# Mutating a nanobody against a DUF5640 protein

The target is a DUF5640 domain-containing protein, and its site consists mainly of strands, together with loop and helix residues.

Target sequence: MKKLLLSIAMLFSIAMYSHDLSDKLRGAWSSEKTSYYVVILHDENKGYELVNFSFAENQTLKETVVEEGKNYIKTKVYNPTNDFETFVTYTFINGELHCEFEGKSNHVTIYKKYWLMTN

Starting nanobody: QVQLQESGGGLVQAGGSLRLSCAASGSITSMDIMGWYRQAPGKQREFVAISFMGGTSYAGSVKGRFTISRDNAKNTVYLQMNSLEPEDTAVYYCNVLNERGEYWGQGTQVTVSA

In silico complex, binder last:
């Protein structure tokens, strides 16, 4: 009885947190350190869609979410220009989106939301 | 809230052209991100084109053939599709992303026959 009730409460809490992350991530993100933008969309039925692009480079990177944690998503990214495939972790920290390519942990690009949601 | 209505889809032979329109109702500003996405049967929805801060960007598969444009007076975004190929067959969706949310149209079917 107690173990079953605890398990149900924990599952309910996990579902609520998943909605909280997507609401925080959804939007457009920019950085003064790069010409790339990250646009994050989220549909309850289709999940995440990320578009990572640069007007200056005339380049768009295809990203597919492969993992979601409490405050992060991990994507697989393919760059057809150089046939590059890797993973990127996007971590939400204090209103910022911290972007780190796999194998480059000492190089984090910090994105800020292009515009802030009201309240 | 923003409501979006796509139009201009249809059946066209390979090599042909179509112009899609997306009319927005409600509050749309020049700061809003407007885009086109498409979903072919059995595939995930994919990015096609985006208009943002006076710039545009395209998926590699459509670059040079498709052009996104905007008419501020009509609150409308367009997708001009030239040199259409059978692989362009999909439902095309208009999207608006702004500080208040993410908005999608119902989609318009584009079918390109060989």
């Amino acid at each position: 009885m107690k173990k079953l009730l605890l398990s149900i409460a924990m599952l309910f809490s996990i579902a609520m947190y998943s909605h909280d992350l997507s609401d925080k991530l959804r939007g457009a993100w920019s950085s003064e350190k790069t010409s790339y933008y990250v646009v994050i969309l989220h549909d309850e039925n289709k999940g995440y869609e990320l578009v990572n692009f640069s007007f200056a480079e005339n380049q768009t990177l295809k990203e597919t979410v492969v993992e979601e944690g409490k405050n992060y998503i991990k994507t697989k990214v393919y760059n057809p220009t150089n046939d590059f495939e890797t993973f990127v972790t996007y971590t939400f920290i204090n209103g910022e989106l911290h972007c780190e390519f796999e194998g480059k942990s000492n190089h984090v690009t910090i994105y800020k939301k292009y515009w802030l949601m009201t309240n | 809230q923003v409501q979006l209505q796509e139009s201009g889809g249809g059946l066209v032979q390979a090599g042909g052209s179509l112009r899609l329109s997306c009319a927005a109702s409600g509050s749309i500003t020049s700061m809003d991100i407007m885009g086109w996405y498409r979903q072919a049967p059995g595939k995930q929805r994919e990015f096609v084109a985006i208009s943002f801060m006076g710039g545009t960007s395209y998926a590699g598969s459509v670059k040079g053939r498709f052009t996104i444009s905007r008419d501020n007076a009509k609150n409308t975004v367009y997708l001009q599709m030239n040199s259409l190929e059978p692989e362009d067959t999909a439902v095309y969706y208009c999207n608006v992303l702004n500080e208040r949310g993410e908005y999608w149209g119902q989609g318009t079917q584009v079918t390109v026959s060989a």

Numbering is sequential along each chain, with no antibody scheme. The target offers hydrophobic side chains at L41 and V51, aromatic rings at Y37, F53, F55, Y114 and W115, and polar groups at R26, K46, E49 and T60. All structures and changes in binding here are predictions, not measurements.

## Round 1

Problem: What does G54->S/G55->F/E99->P do to the starting nanobody?

Solution: Predicted binding is reduced. In the starting CDR2, G54 has no steady partner and G55 only grazes target F55, while E99 in CDR3 rests against target W115. The variant cannot be placed reliably, so contacts offer no explanation. Losing glycines and adding proline may restrict the loops.

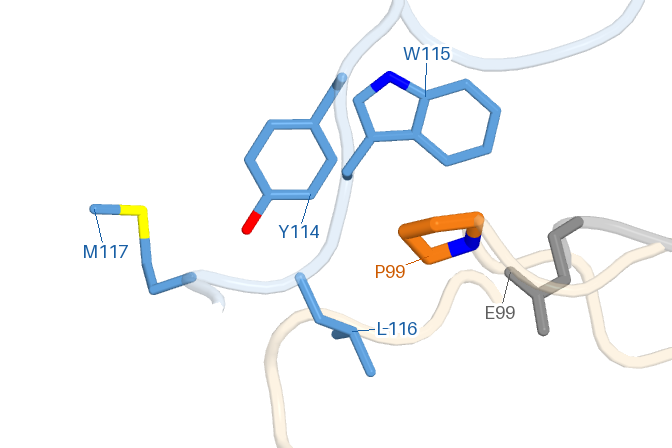
E99->P near target Y114 and W115, with the old side chain gray, the new one orange and target residues blue. The close-ups each come from a single predicted structure, whose polar contacts are dashed; some don't hold up in repeat predictions, and the text doesn't count them.

## Round 2

Problem: How does the starting design respond to I50->G/G55->L?

Solution: Predicted affinity decreases, and the binding position becomes uncertain. Binder I50 lies against target F53, and glycine has no side chain to cover that ring. This is a plausible cause, though leucine at binder position 55 may also contribute.

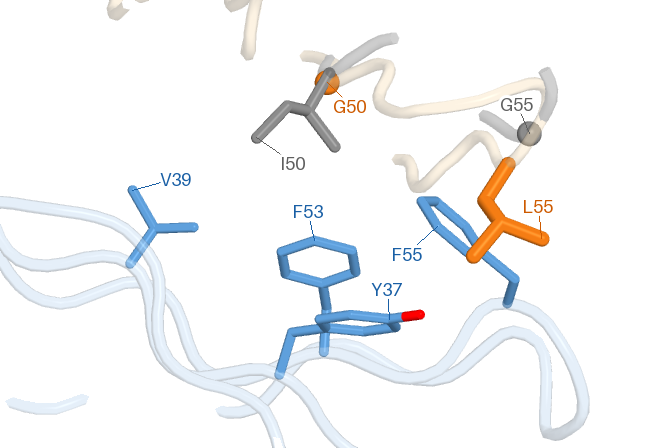
I50->G/G55->L laid onto the earlier pose, with target Y37, V39, F53 and F55.

## Round 3

Problem: What follows from F52->M/E102->D?

Solution: The modelled interface improves greatly, and this becomes the running best. In CDR2, M52 keeps the old ring's contacts with target Y37, F55 and Y114 and adds F53. A flexible methionine may fit among these aromatics better than a rigid phenylalanine.

In CDR3, the shorter D102 retains contact with target L41 and the salt bridge to R26, but loses the hydrogen bond to the H42 backbone. Binder M31 gains target W115, while binder I33 switches from W115 to Y114. Neither mutation is tested alone, so the gain belongs to the pair.

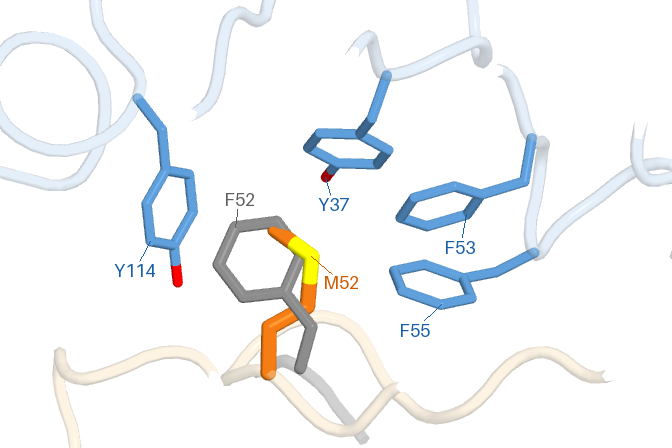
F52->M among target Y37, F53, F55 and Y114.

## Round 4

Problem: How does G55->F/S57->T/D102->F compare with the running best?

Solution: It is far inferior by the score, with no dependable placement. Binder S57 sits against target F53 and F55 and hydrogen-bonds to T60, where a branched threonine might be cramped. Phenylalanine at binder position 102 cannot keep the salt bridge to target R26.

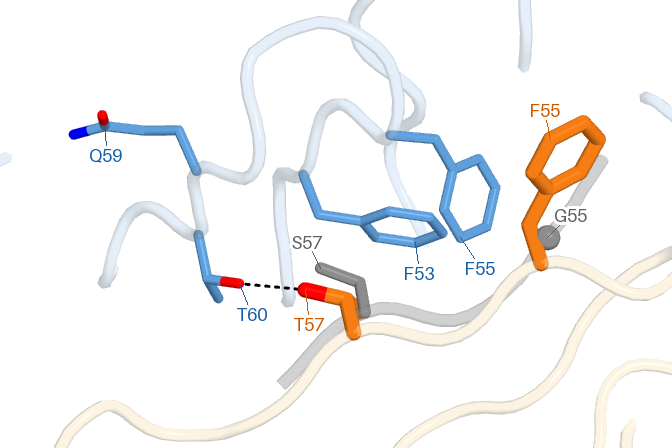
G55->F/S57->T beside target F53, F55, Q59 and T60.

## Round 5

Problem: What is the effect of I28->V/I33->L/D102->E?

Solution: Predicted affinity increases, and all three mutations enter the running best. In CDR1, position 28 has no steady target contact before or after. Binder L33 reaches target A28 and W115 as well as Y114, suggesting that leucine's shape suits this patch better than isoleucine's.

The restored E102 regains the hydrogen bond to the target H42 backbone and still touches R26 and L41, though without the salt bridge. Binder M31 loses its packing against target W115, as does binder R45 against target K46. The individual contributions remain unresolved.

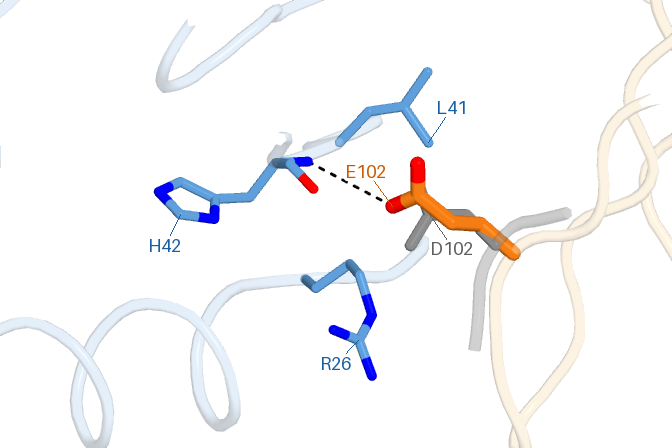
D102->E with target R26, L41 and H42.

## Round 6

Problem: Where does G55->N/S57->T/L97->K lead?

Solution: Predicted binding is sharply reduced, and no clear pose emerges. Binder L97 in CDR3 lies against target G27 and L41. Lysine would bring a charge into that nonpolar contact, a likely cost, although the CDR2 mutations may matter too.

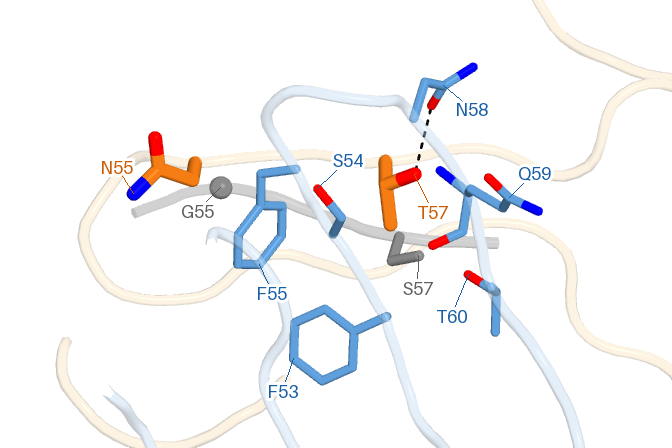
G55->N/S57->T near target F53, F55 and T60.

## Round 7

Problem: What happens with G55->A/S57->Q?

Solution: Predicted affinity decreases steeply. Both mutations enlarge small binder residues beside target F55. Glutamine may be too long to reproduce serine's hydrogen bond to target T60, but the variant's placement is too uncertain to tell.

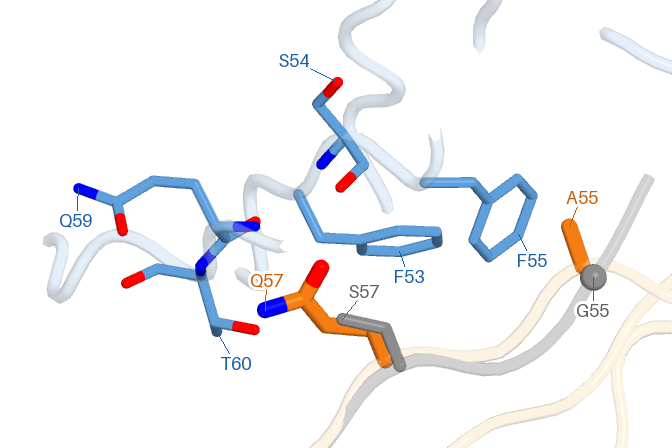
G55->A/S57->Q overlaid on the earlier pose, with target F53, F55 and T60.

## Round 8

Problem: How does I50->G/G101->E fare?

Solution: By the score it is far inferior, and it lacks a trustworthy pose. Binder G101 only skims target R26, so glutamate could in principle find a charge partner there. Any such benefit may be outweighed by removing the I50 side chain from target F53.

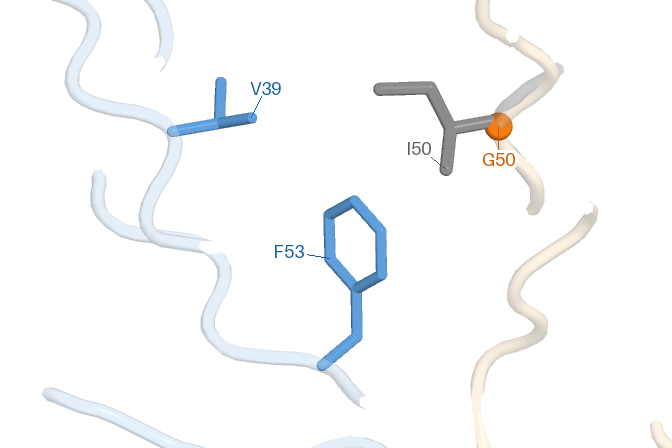
I50->G superimposed on the earlier pose, with target V39 and F53.

## Round 9

Problem: What comes of M52->F/E99->I/E102->Q?

Solution: A large decrease in predicted affinity follows, with no settled pose. The mutations replace methionine in the target's aromatic cluster and remove negative charges beside target W115 and R26. The starting design docks with F52, so that reversal alone may not explain the result.

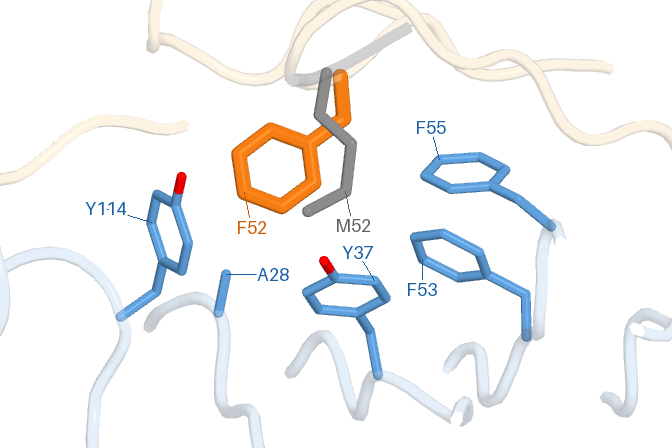
M52->F among target Y37, F53, F55 and Y114.

## Round 10

Problem: What does L33->N/L97->Q change?

Solution: The modelled interface deteriorates badly. Binder N33 only brushes target A28, Y114 and W115, where leucine fits closely. Binder Q97 keeps target G27, trades L41 for W115 and hydrogen-bonds to the I40 backbone. The new bond apparently cannot repay the lost hydrophobic packing.

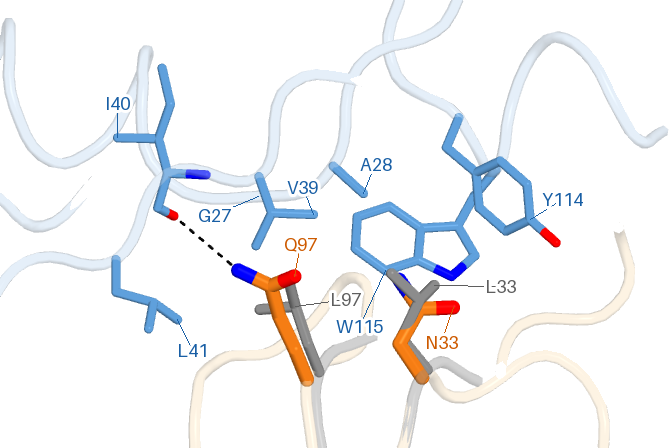
L33->N/L97->Q with target G27, A28, I40, L41, Y114 and W115.

## Round 11

Problem: How does the design take L33->F/G55->Y/Y58->R?

Solution: Predicted binding is greatly reduced, and the nanobody shifts. Binder F33 keeps target A28 and Y114 and gains V39 and F53, but leaves W115. Binder Y55 meets target F55, and R58 preserves the backbone hydrogen bond to target T60. Hydrogen bonds from binder M31 to target W115 and binder K63 to target N58 disappear, suggesting that the added bulk displaces existing contacts.

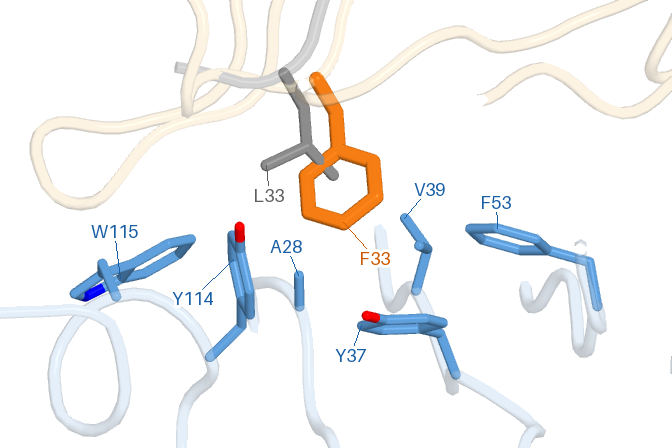
L33->F with target A28, V39, F53, Y114 and W115.

## Round 12

Problem: What results from Y58->R/L97->I?

Solution: The modelled interface deteriorates. Binder I97 adds target W115 to its G27 and L41 contacts, and R58 holds the backbone bond to target T60. However, binder E102 loses its packing against target R26, and binder K63 loses its bond to the target N58 backbone. Both R58 variants lose that bond, which hints at a role for the arginine.

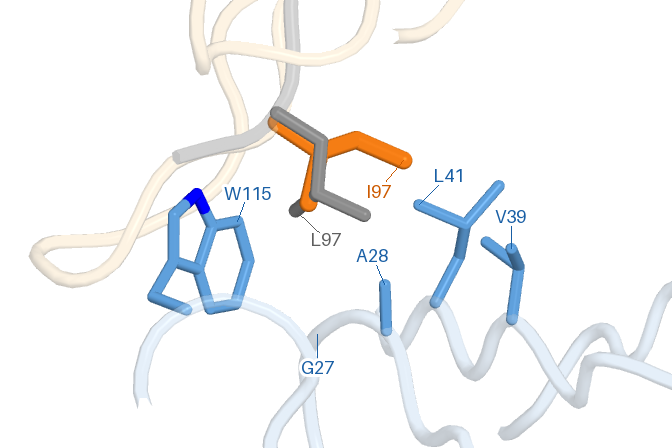
L97->I beside target G27, L41 and W115.

## Round 13

Problem: How does T56->L/S57->F/E99->I perform?

Solution: It proves far inferior by the score and cannot be positioned with confidence. Binder T56 has only a glancing contact with target F55, while E99 leans on target W115. Phenylalanine at binder position 57 lacks a hydroxyl for target T60 and may crowd the neighboring rings.

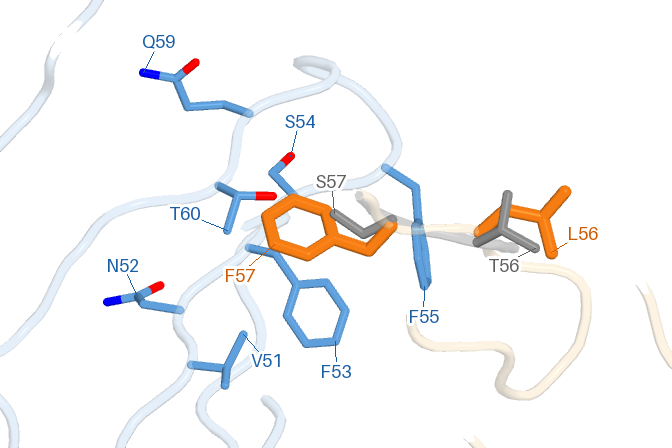
T56->L/S57->F laid onto the earlier pose, with target F53, F55 and T60.

## Round 14

Problem: What does S57->N/Y58->F/G101->A bring?

Solution: Predicted binding is essentially unchanged, so the running best stays. Binder N57 keeps serine's contacts and adds a hydrogen bond to the target S54 backbone. Binder F58 retains the backbone bond to target T60, which needs no tyrosine hydroxyl, and A101 still just grazes target R26.

Binder M31 moves its backbone bond from target W115 to Y114, while binder D32 bonds to W115 and binder M53 settles against Y114. These extra contacts bring no clear gain.

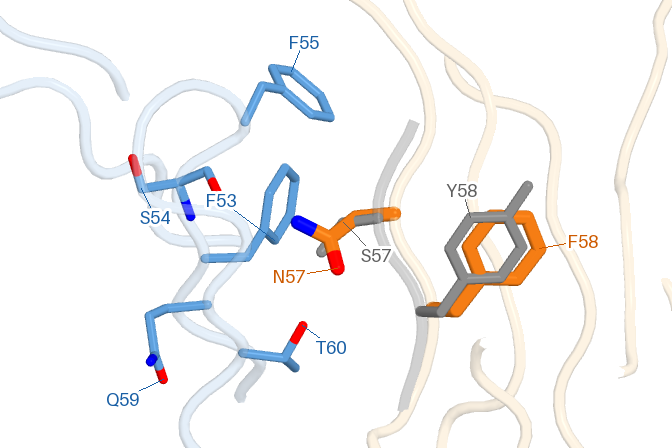
S57->N/Y58->F near target F53, S54, F55 and T60.

## Round 15

Problem: Where does I50->A/Y58->F/E102->D stand?

Solution: Predicted affinity decreases markedly, leaving the pose in doubt. Binder F58 and D102 each appear in earlier variants that hold up, so suspicion falls on A50. Alanine is probably too short to cover target F53, consistent with both glycine variants at this position.

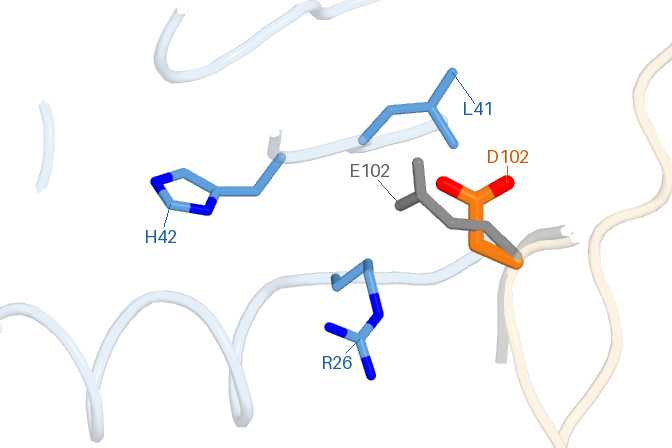
E102->D overlaid on the earlier pose, with target R26, L41 and H42.

## Round 16

Problem: What is the outcome of M53->E/N98->L?

Solution: The variant is about level by the score and is not carried forward. Binder positions 53 and 98 only brush target Y114 and W115, respectively, before and after, which may explain their tolerance. Binder M31 and D32 rearrange their hydrogen bonds as in round 14, and binder R45 regains packing against target K46.

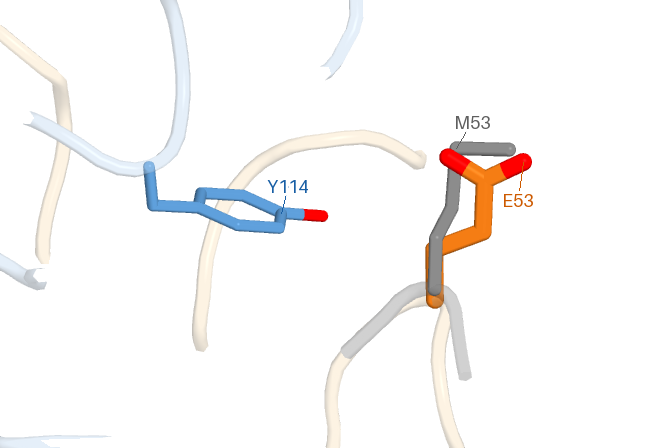
M53->E beside target Y114.

## The resulting design

The overall best comes from round 5 and differs from the start by I28->V/I33->L/F52->M. It is far superior to the start by the score, and its interface is predicted with moderate confidence.

Final nanobody: QVQLQESGGGLVQAGGSLRLSCAASGSVTSMDLMGWYRQAPGKQREFVAISMMGGTSYAGSVKGRFTISRDNAKNTVYLQMNSLEPEDTAVYYCNVLNERGEYWGQGTQVTVSA

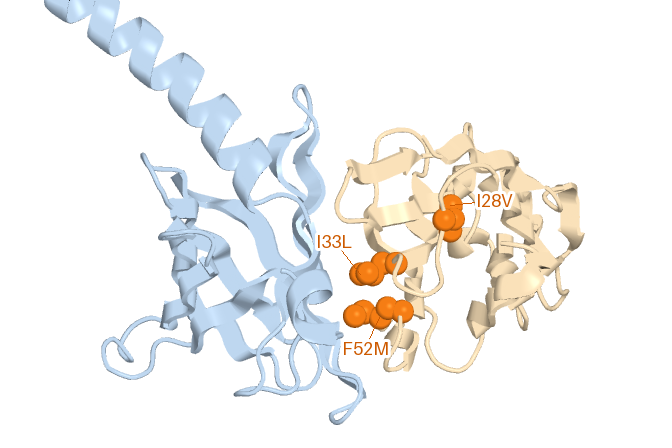
The whole final complex, with the target pale blue, the binder pale orange and side chains that differ from the start as orange spheres.

## What this target wants

The predictions favor aliphatic binder side chains across the target's hydrophobic face: I50 against F53, flexible M52 among the aromatic rings, L33 against A28, Y114 and W115, and L97 against G27 and L41. They also favor serine or asparagine at binder position 57 to bond with target T60, and an acidic residue at 102 beside target R26.

The favored design keeps binder M31 and E99 at target W115, and the Y58 backbone at target T60. Its framework contributes too: Y37 and W104 cover target L41, F47 meets target V51, Q39 bonds to target K46, and R45 forms a salt bridge with target E49.

The predictions disfavor shrinking binder I50, making positions 33 and 97 polar, putting bulky or branched residues at 57, using arginine at 58, and replacing G55 or E99. Each of these is tested only alongside other mutations, so each warning is an inference.